# Design review: a nanobody against a Nitratireductor PepSY domain-containing protein

Target, a PepSY domain-containing protein from Nitratireductor: MLRKAFSTSHLALLAMALPAIAQSTDPAWLDQVAQEIAAAEQCEVGYFIKVREYELGGRRVYEARVQCVDGRQFDASRAEPDPTFSFAACEVRVC

Starting nanobody, numbered sequentially along the chain: QVQLQESGGGLVQAGGSLRLSCAASGHTDNILQIGWFRQAPGKEREFVGAILWRSGRTSYADSVKDRFTISRDNAKNTVYLEMNNLKPEDTAVYYCAAADLDVTGPGLSSDMDYWGQGTQVTVSS

A model of the two together, with the target as the first chain:
Amino acid sequence: MLRKAFSTSHLALLAMALPAIAQSTDPAWLDQVAQEIAAAEQCEVGYFIKVREYELGGRRVYEARVQCVDGRQFDASRAEPDPTFSFAACEVRVC
Amino acid sequence: QVQLQESGGGLVQAGGSLRLSCAASGHTDNILQIGWFRQAPGKEREFVGAILWRSGRTSYADSVKDRFTISRDNAKNTVYLEMNNLKPEDTAVYYCAAADLDVTGPGLSSDMDYWGQGTQVTVSS
Repeated sequence: MLRKAFSTSHLALLAMALPAIAQSTDPAWLDQVAQEIAAAEQCEVGYFIKVREYELGGRRVYEARVQCVDGRQFDASRAEPDPTFSFAACEVRVC
Repeated sequence: QVQLQESGGGLVQAGGSLRLSCAASGHTDNILQIGWFRQAPGKEREFVGAILWRSGRTSYADSVKDRFTISRDNAKNTVYLEMNNLKPEDTAVYYCAAADLDVTGPGLSSDMDYWGQGTQVTVSS
């Protein structure tokens, strides 16, 4: 008596590789913001109010608004190929 | 949309401890971070602390540093605020709030994206 144990195993592999892996870490560039703003503005990040990552004219752009634990806010921005962020101080009412 | 629900508030004596919970539900896949805020009567809402959703990195206001701890339970989509050595000046309504990873949004926001309804903490002297 022969058993048909073919091929079915190959289809099951396709469903498993995809979704959870890419979302297991925060965007790596936020660590760069935290490190650079500490050096440039003596700001310890309290929280990120908002973050954006998009393309503009074929360049990847990174933007964040940062609230320091001391109450100051900054707009952080970087566009590739620039390797570092620029920071602009922002009062809530002006920004 | 994300819904946030605080719980665990109550009355506690000075020097005591209390743990608040912030349960997140709905479209939680894009949460960047959860923050804790508080507002005492007649005062402005103030930052207490925050946690990055995925890495668990935390930050705290100076007034609560070393007394409060924020942690996360990955399995329950829940963030905790453990408050120790409570003082009467810690009396407030405590809110959790979430910032979203909105990579397609129009511009930077000046406030957190989602807010809970708050839970009262009262510290008696």

All structures and effects on binding described here were computed, not measured.

## Leu52 to His, Arg57 to His, Gly107 to Asp, Ser110 to Ile

Together, these substitutions were predicted to disfavor binding, and the starting design remained the current lead. In CDR2, Leu52 had packed against target Asp26 and Phe48, and Arg57 had formed a salt bridge with target Asp31. The CDR3 residues, 107 and 110, had only grazed the target. The candidate could not be placed reliably, but mostly uncharged histidine may have replaced arginine poorly.

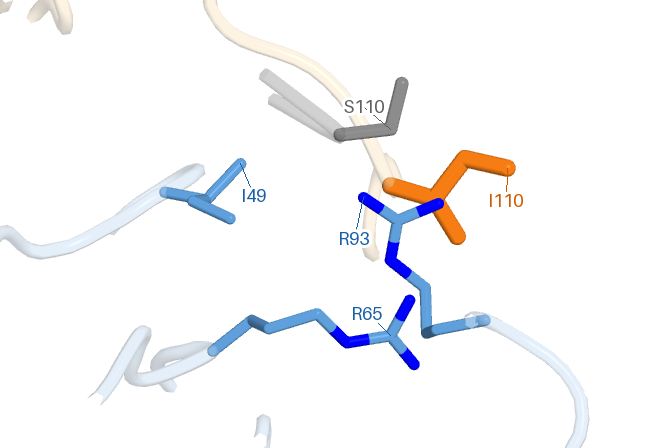
Ser110 to Ile near target Ile49, Arg65 and Arg93, with the old side chain gray, the new one orange and target residues blue. Each close-up shows one of several predicted models, with close polar atoms joined by dashes; only those that persist from model to model count as bonds in the text.

## Ala99 to Trp

Predicted affinity following Ala99 to Trp was higher, making this candidate the current lead. The CDR3 alanine had scarcely reached target Phe48 and Ile49. Tryptophan packed against target Tyr47 and Ile49 and hydrogen-bonded to the Ile49 backbone. Its broad ring apparently filled unused hydrophobic space, outweighing the packing that binder Arg54, Leu108 and Met112 lost as the pose shifted.

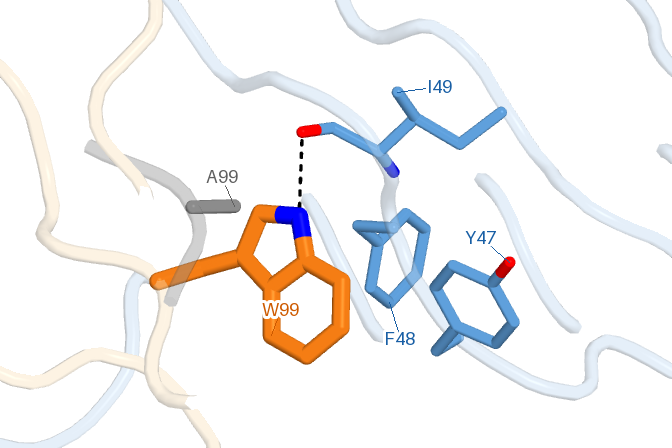
Ala99 to Trp with target Tyr47, Phe48 and Ile49.

## Ser55 to Asn, Leu108 to Tyr, Ser109 to Val, Asp111 to Ser

Built from the current lead, this candidate was modelled as the stronger binder and replaced it. Binder position 55 traded hydrogen bonds with target Asp26 for one with Asp31, while the three CDR3 positions made little contact before or after. The pose shifted again, and binder Arg54 gained salt bridges to both aspartates and packing on target Ala28. That charge pairing may explain the gain, though no single substitution could be credited.

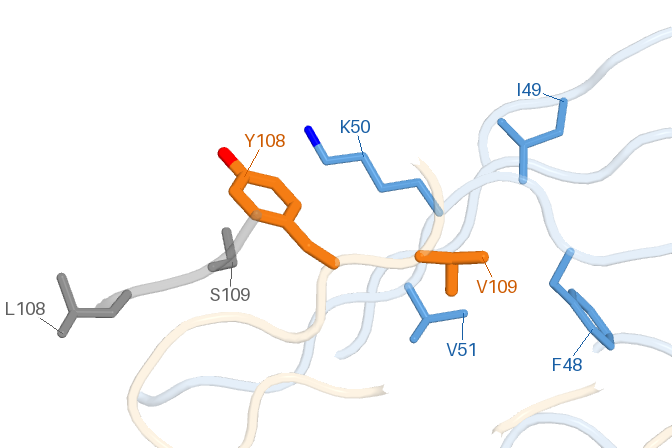
Leu108 to Tyr and Ser109 to Val near target Phe48 through Val51, with the old binder overlaid on the new pose.

## Ser110 to Val

With Ser110 to Val, predicted binding improved, and the candidate became the current lead. Serine had brushed target Ile49 and Lys50, whereas valine packed against target Arg52. Binder Val109 gained a backbone hydrogen bond with target Glu53, Tyr108 packed on target Tyr54, and Leu32 reached target Leu30, although binder Asn55 lost its hydrogen bond. Valine favors extended backbones and may have helped CDR3 lie along the target strand.

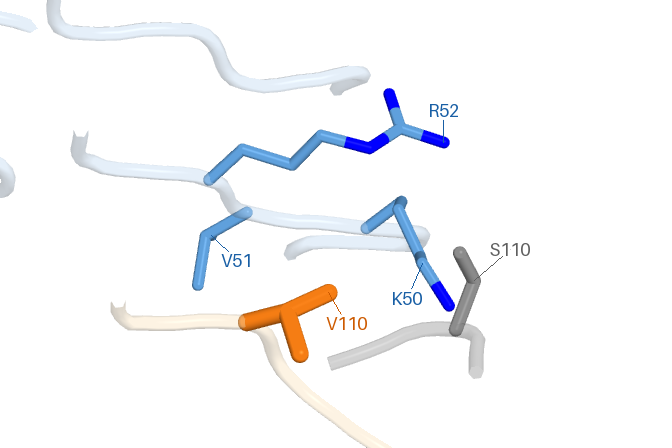
Ser110 to Val near target Lys50, Val51 and Arg52, with the old binder overlaid on the new pose.

## Asn30 to His, Gln33 to Thr, Arg54 to Leu, Tyr108 to Asp

The predicted outcome was a large loss of affinity, with no dependable pose. In the current lead, Asn30 touched target Thr25, Gln33 engaged target Tyr47 and Phe48, Arg54 bridged the two aspartates, and Tyr108 packed on target Tyr54. Losing a positive charge and an aromatic ring plausibly contributed.

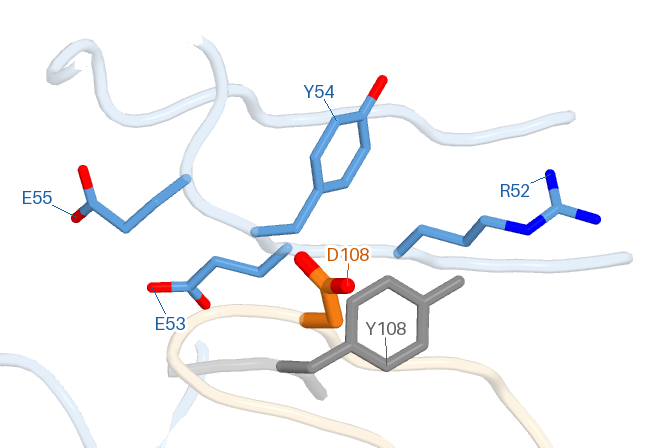
Tyr108 to Asp near target Arg52 through Glu55, with the candidate overlaid on the earlier pose.

## Gly107 to Ala

Gly107 to Ala was predicted to bind on par with the current lead and was not kept. Alanine retained the backbone hydrogen bond to target Arg60 and added packing and a backbone hydrogen bond with target Glu55. The extra contacts brought no evident benefit.

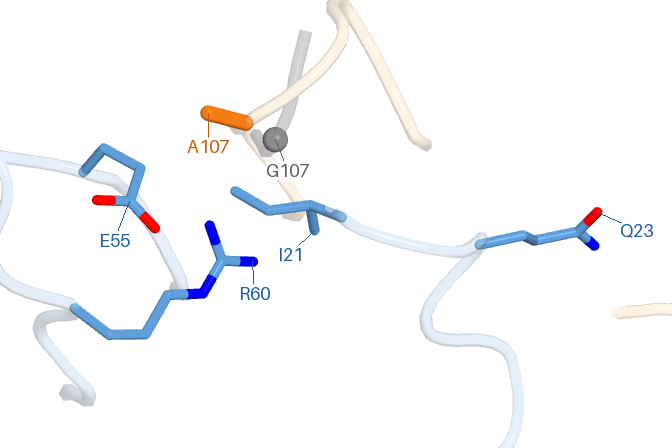
Gly107 to Ala near target Gln23, Glu55 and Arg60.

## Gln33 to Val, Ala50 to Asn, Ser59 to Leu, Ser111 to Glu

Together, these substitutions appeared to disfavor binding strongly in the model, which found no convincing pose. Gln33, Ser59 and Ser111 had hydrogen-bonded to the target backbone at Phe48, Gly46 and Val51, respectively, while Ala50 had grazed target Gly46 and Tyr47. Valine and leucine side chains cannot make such bonds, and glutamate cannot donate one.

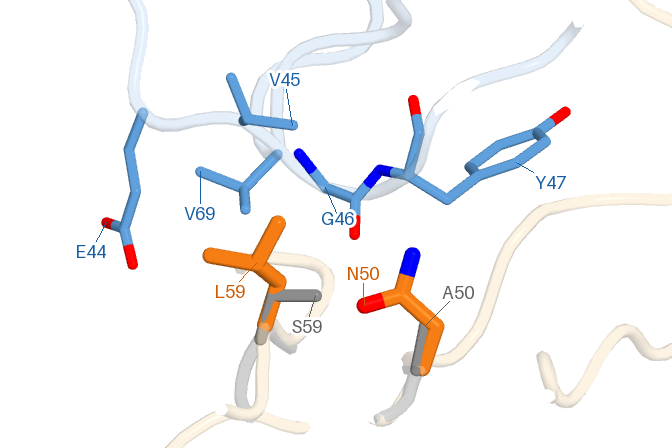
Ser59 to Leu and Ala50 to Asn near target Val45, Gly46 and Tyr47, with the candidate overlaid on the earlier pose.

## Met112 to Phe

Computed affinity following Met112 to Phe was essentially unchanged, and the current lead stayed. Both side chains only skimmed target Lys50, so the ring probably had little to pack against.

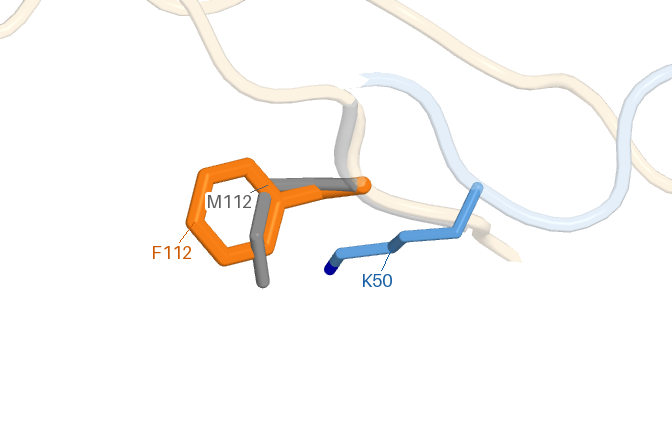
Met112 to Phe beside target Lys50.

## Leu32 to Glu

The Leu32 to Glu candidate was modelled as a much weaker binder than the current lead. The CDR1 leucine had packed on target Leu30 and Val51, but glutamate lay against target Pro27 instead. Binder Tyr108 and Val110 also lost their packing, despite some new hydrogen bonds. The hydrophobic patch likely suited a charge poorly.

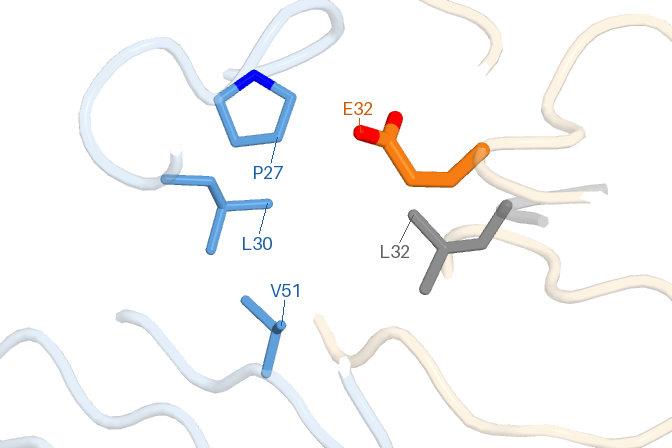
Leu32 to Glu with target Pro27, Leu30 and Val51.

## Ser59 to Gly, Gly107 to Leu, Val109 to Thr, Ser111 to Ala

For this candidate, predicted binding deteriorated sharply. Binder Thr109 and Ala111 kept backbone pairing with the target strand, and Leu107 exchanged target Arg60 for Glu55. However, both serine hydroxyls were gone, along with their bonds to target Gly46 and Val51, and position 111 lost its bond to target Lys50. These losses were plausible, unseparated causes.

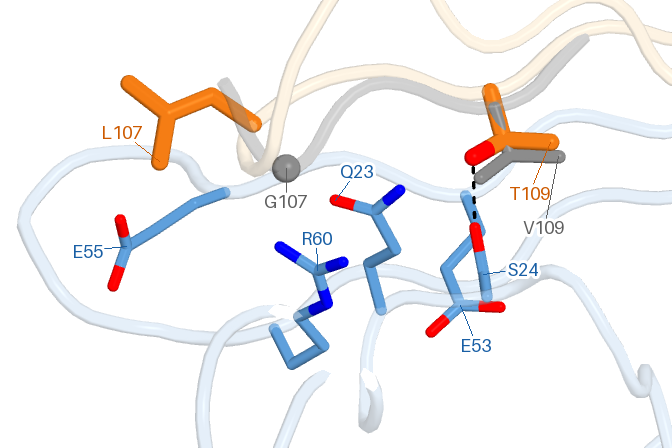
Gly107 to Leu and Val109 to Thr near target Glu53, Glu55 and Arg60.

## Gly107 to Ser

For Gly107 to Ser, the prediction was no real change in affinity, so glycine stayed. The bond to target Arg60 persisted. It came from the binder backbone, which may explain why glycine, alanine and serine served equally.

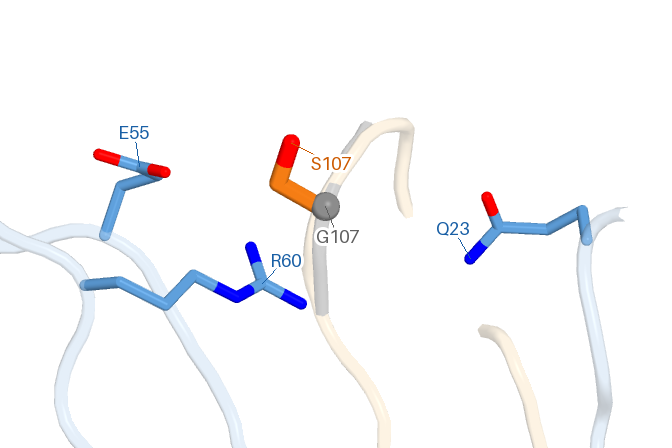
Gly107 to Ser near target Gln23, Glu55 and Arg60.

## Leu32 to Thr

Leu32 to Thr was expected to bind far more loosely than the current lead. Like glutamate, threonine left target Leu30 and Val51 for Pro27, and binder Ser111 lost its bond to target Lys50. Since threonine is uncharged, the shared problem was probably the loss of leucine's hydrophobic reach.

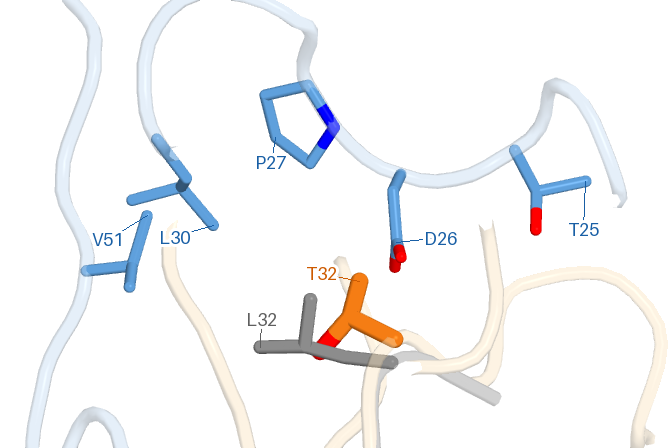
Leu32 to Thr with target Pro27, Leu30 and Val51.

## Leu32 to Phe, Gln33 to Glu, Leu101 to Ile, Gly107 to Ser

Together, these substitutions were predicted to disfavor binding heavily, and the pose was uncertain. Serine at 107 had been neutral alone, which pointed toward the others. Phenylalanine may have overfilled Leu32's site, and glutamate lacked the amide donor Gln33 offered the target Phe48 backbone. Leu101 had packed on target Thr25 and Pro27.

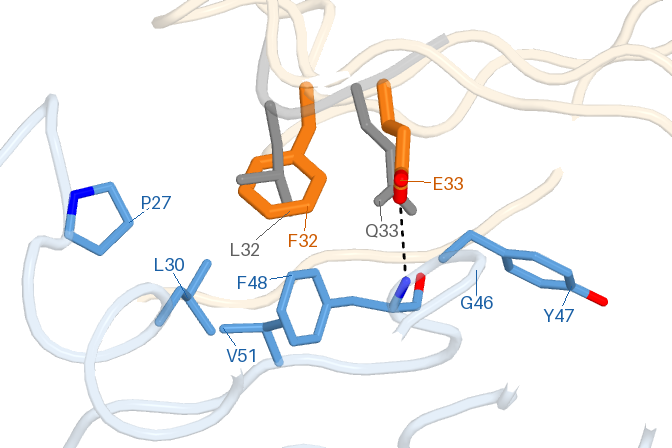
Leu32 to Phe and Gln33 to Glu near target Leu30, Tyr47, Phe48 and Val51.

## Ile34 to Met, Leu101 to Ile, Val110 to Ala, Ser111 to Thr

Predicted affinity following these substitutions was lower. Binder position 34 still made no steady contact, and Ile101 preserved leucine's packing. Ala110 gave up packing on target Arg52 for a backbone bond with Val51, Thr111 lost serine's hydrogen bonds, and binder Trp99 and Val109 lost theirs. A disturbed fit along the target strand seemed the likeliest cause.

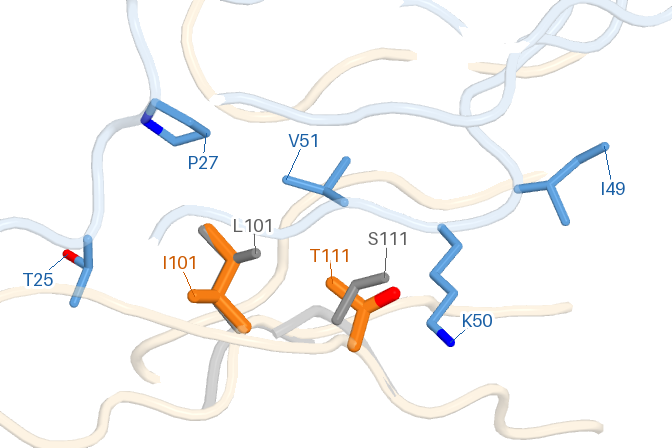
Ser111 to Thr and Leu101 to Ile with target Thr25, Pro27, Lys50 and Val51.

## Leu32 to Val, Gln33 to Phe, Arg54 to His, Ser59 to Leu

This candidate was computed to be a far weaker binder than the current lead and had no trustworthy pose. It shortened the side chain at 32, removed the donors that bonded to target Phe48 and Gly46, and replaced the arginine facing target Asp26 and Asp31. Any of these could have mattered.

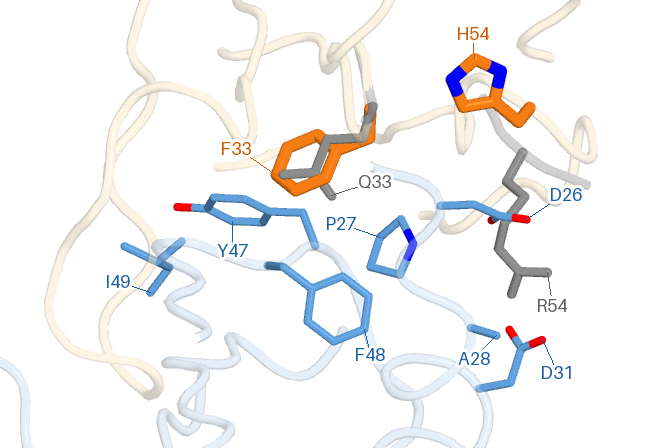
Arg54 to His and Gln33 to Phe near target Asp26, Asp31, Tyr47 and Phe48, with the candidate overlaid on the earlier pose.

## Ser59 to Phe

With Ser59 to Phe, predicted binding deteriorated greatly. The ring packed across target Glu44, Val45 and Gly46, but the hydrogen bond to the Gly46 backbone disappeared. This CDR2 position apparently needed a small hydroxyl-bearing residue, consistent with the candidates carrying leucine or glycine there.

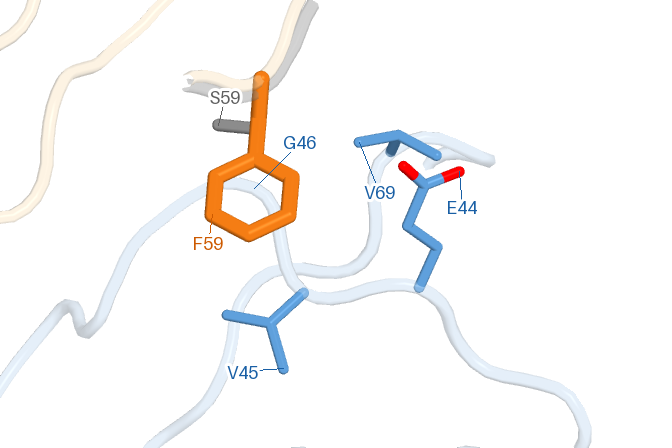
Ser59 to Phe with target Glu44, Val45, Gly46 and Val69.

## Val103 to Arg, Gly107 to Tyr, Tyr108 to Leu, Val110 to Ser

The predicted outcome was a loss of affinity, so the current lead stayed. Arg103 bonded to the target Ser24 backbone, Tyr107 took over packing on target Tyr54, and Leu108 and Ser110 made backbone bonds with target Glu53 and Val51. CDR3 seemed to have slipped along the strand, and packing was lost between position 110 and target Arg52, and between binder Leu32 and target Val51.

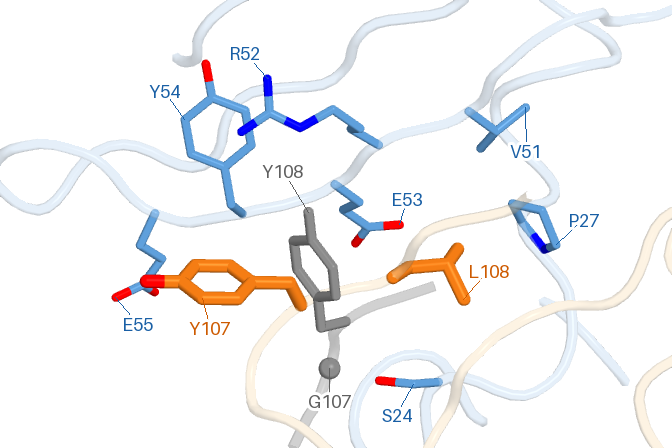
Tyr108 to Leu and Gly107 to Tyr near target Pro27, Glu53 and Tyr54.

## The final design and what the target favored

The best design came from the fourth candidate and carried Ser55 to Asn, Ala99 to Trp, Leu108 to Tyr, Ser109 to Val, Ser110 to Val and Asp111 to Ser. It had a confidently modelled interface and was predicted to bind far better than the starting nanobody.

Final sequence: QVQLQESGGGLVQAGGSLRLSCAASGHTDNILQIGWFRQAPGKEREFVGAILWRNGRTSYADSVKDRFTISRDNAKNTVYLEMNNLKPEDTAVYYCAAWDLDVTGPGYVVSMDYWGQGTQVTVSS

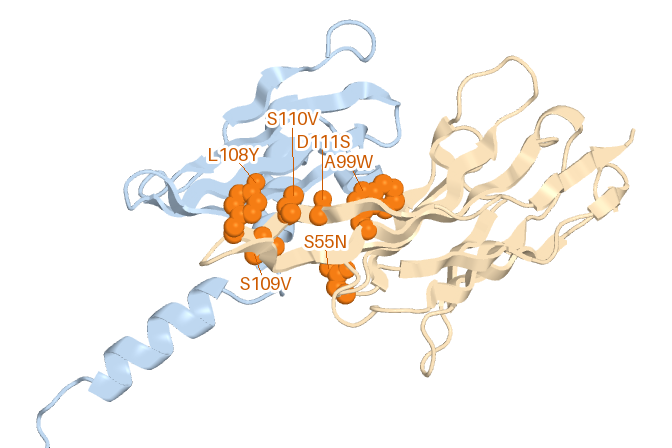
The final complex, with the target pale blue, the binder pale orange and side chains that differ from the start as orange spheres.

The predictions favored a binder that followed the target strand from Gly46 to Tyr54. Single substitutions supported tryptophan at binder position 99 against target Tyr47, valine at 110 against target Arg52, leucine at 32 on target Leu30 and Val51, and serine at 59 bonding to target Gly46.

Evidence from combined substitutions, and therefore less certain, favored binder Gln33 and Ser111 as donors to the target backbone, Arg54 facing target Asp26 and Asp31, and Tyr108 on target Tyr54. Framework Phe37 and Phe47 also packed on target Tyr47 but were never varied.

Binder position 107 tolerated small residues and 112 tolerated phenylalanine, without predicted gain. The predictions argued against polar residues at 32, bulk at 59, and giving up the hydrogen bonds to the target backbone, even in exchange for more contact.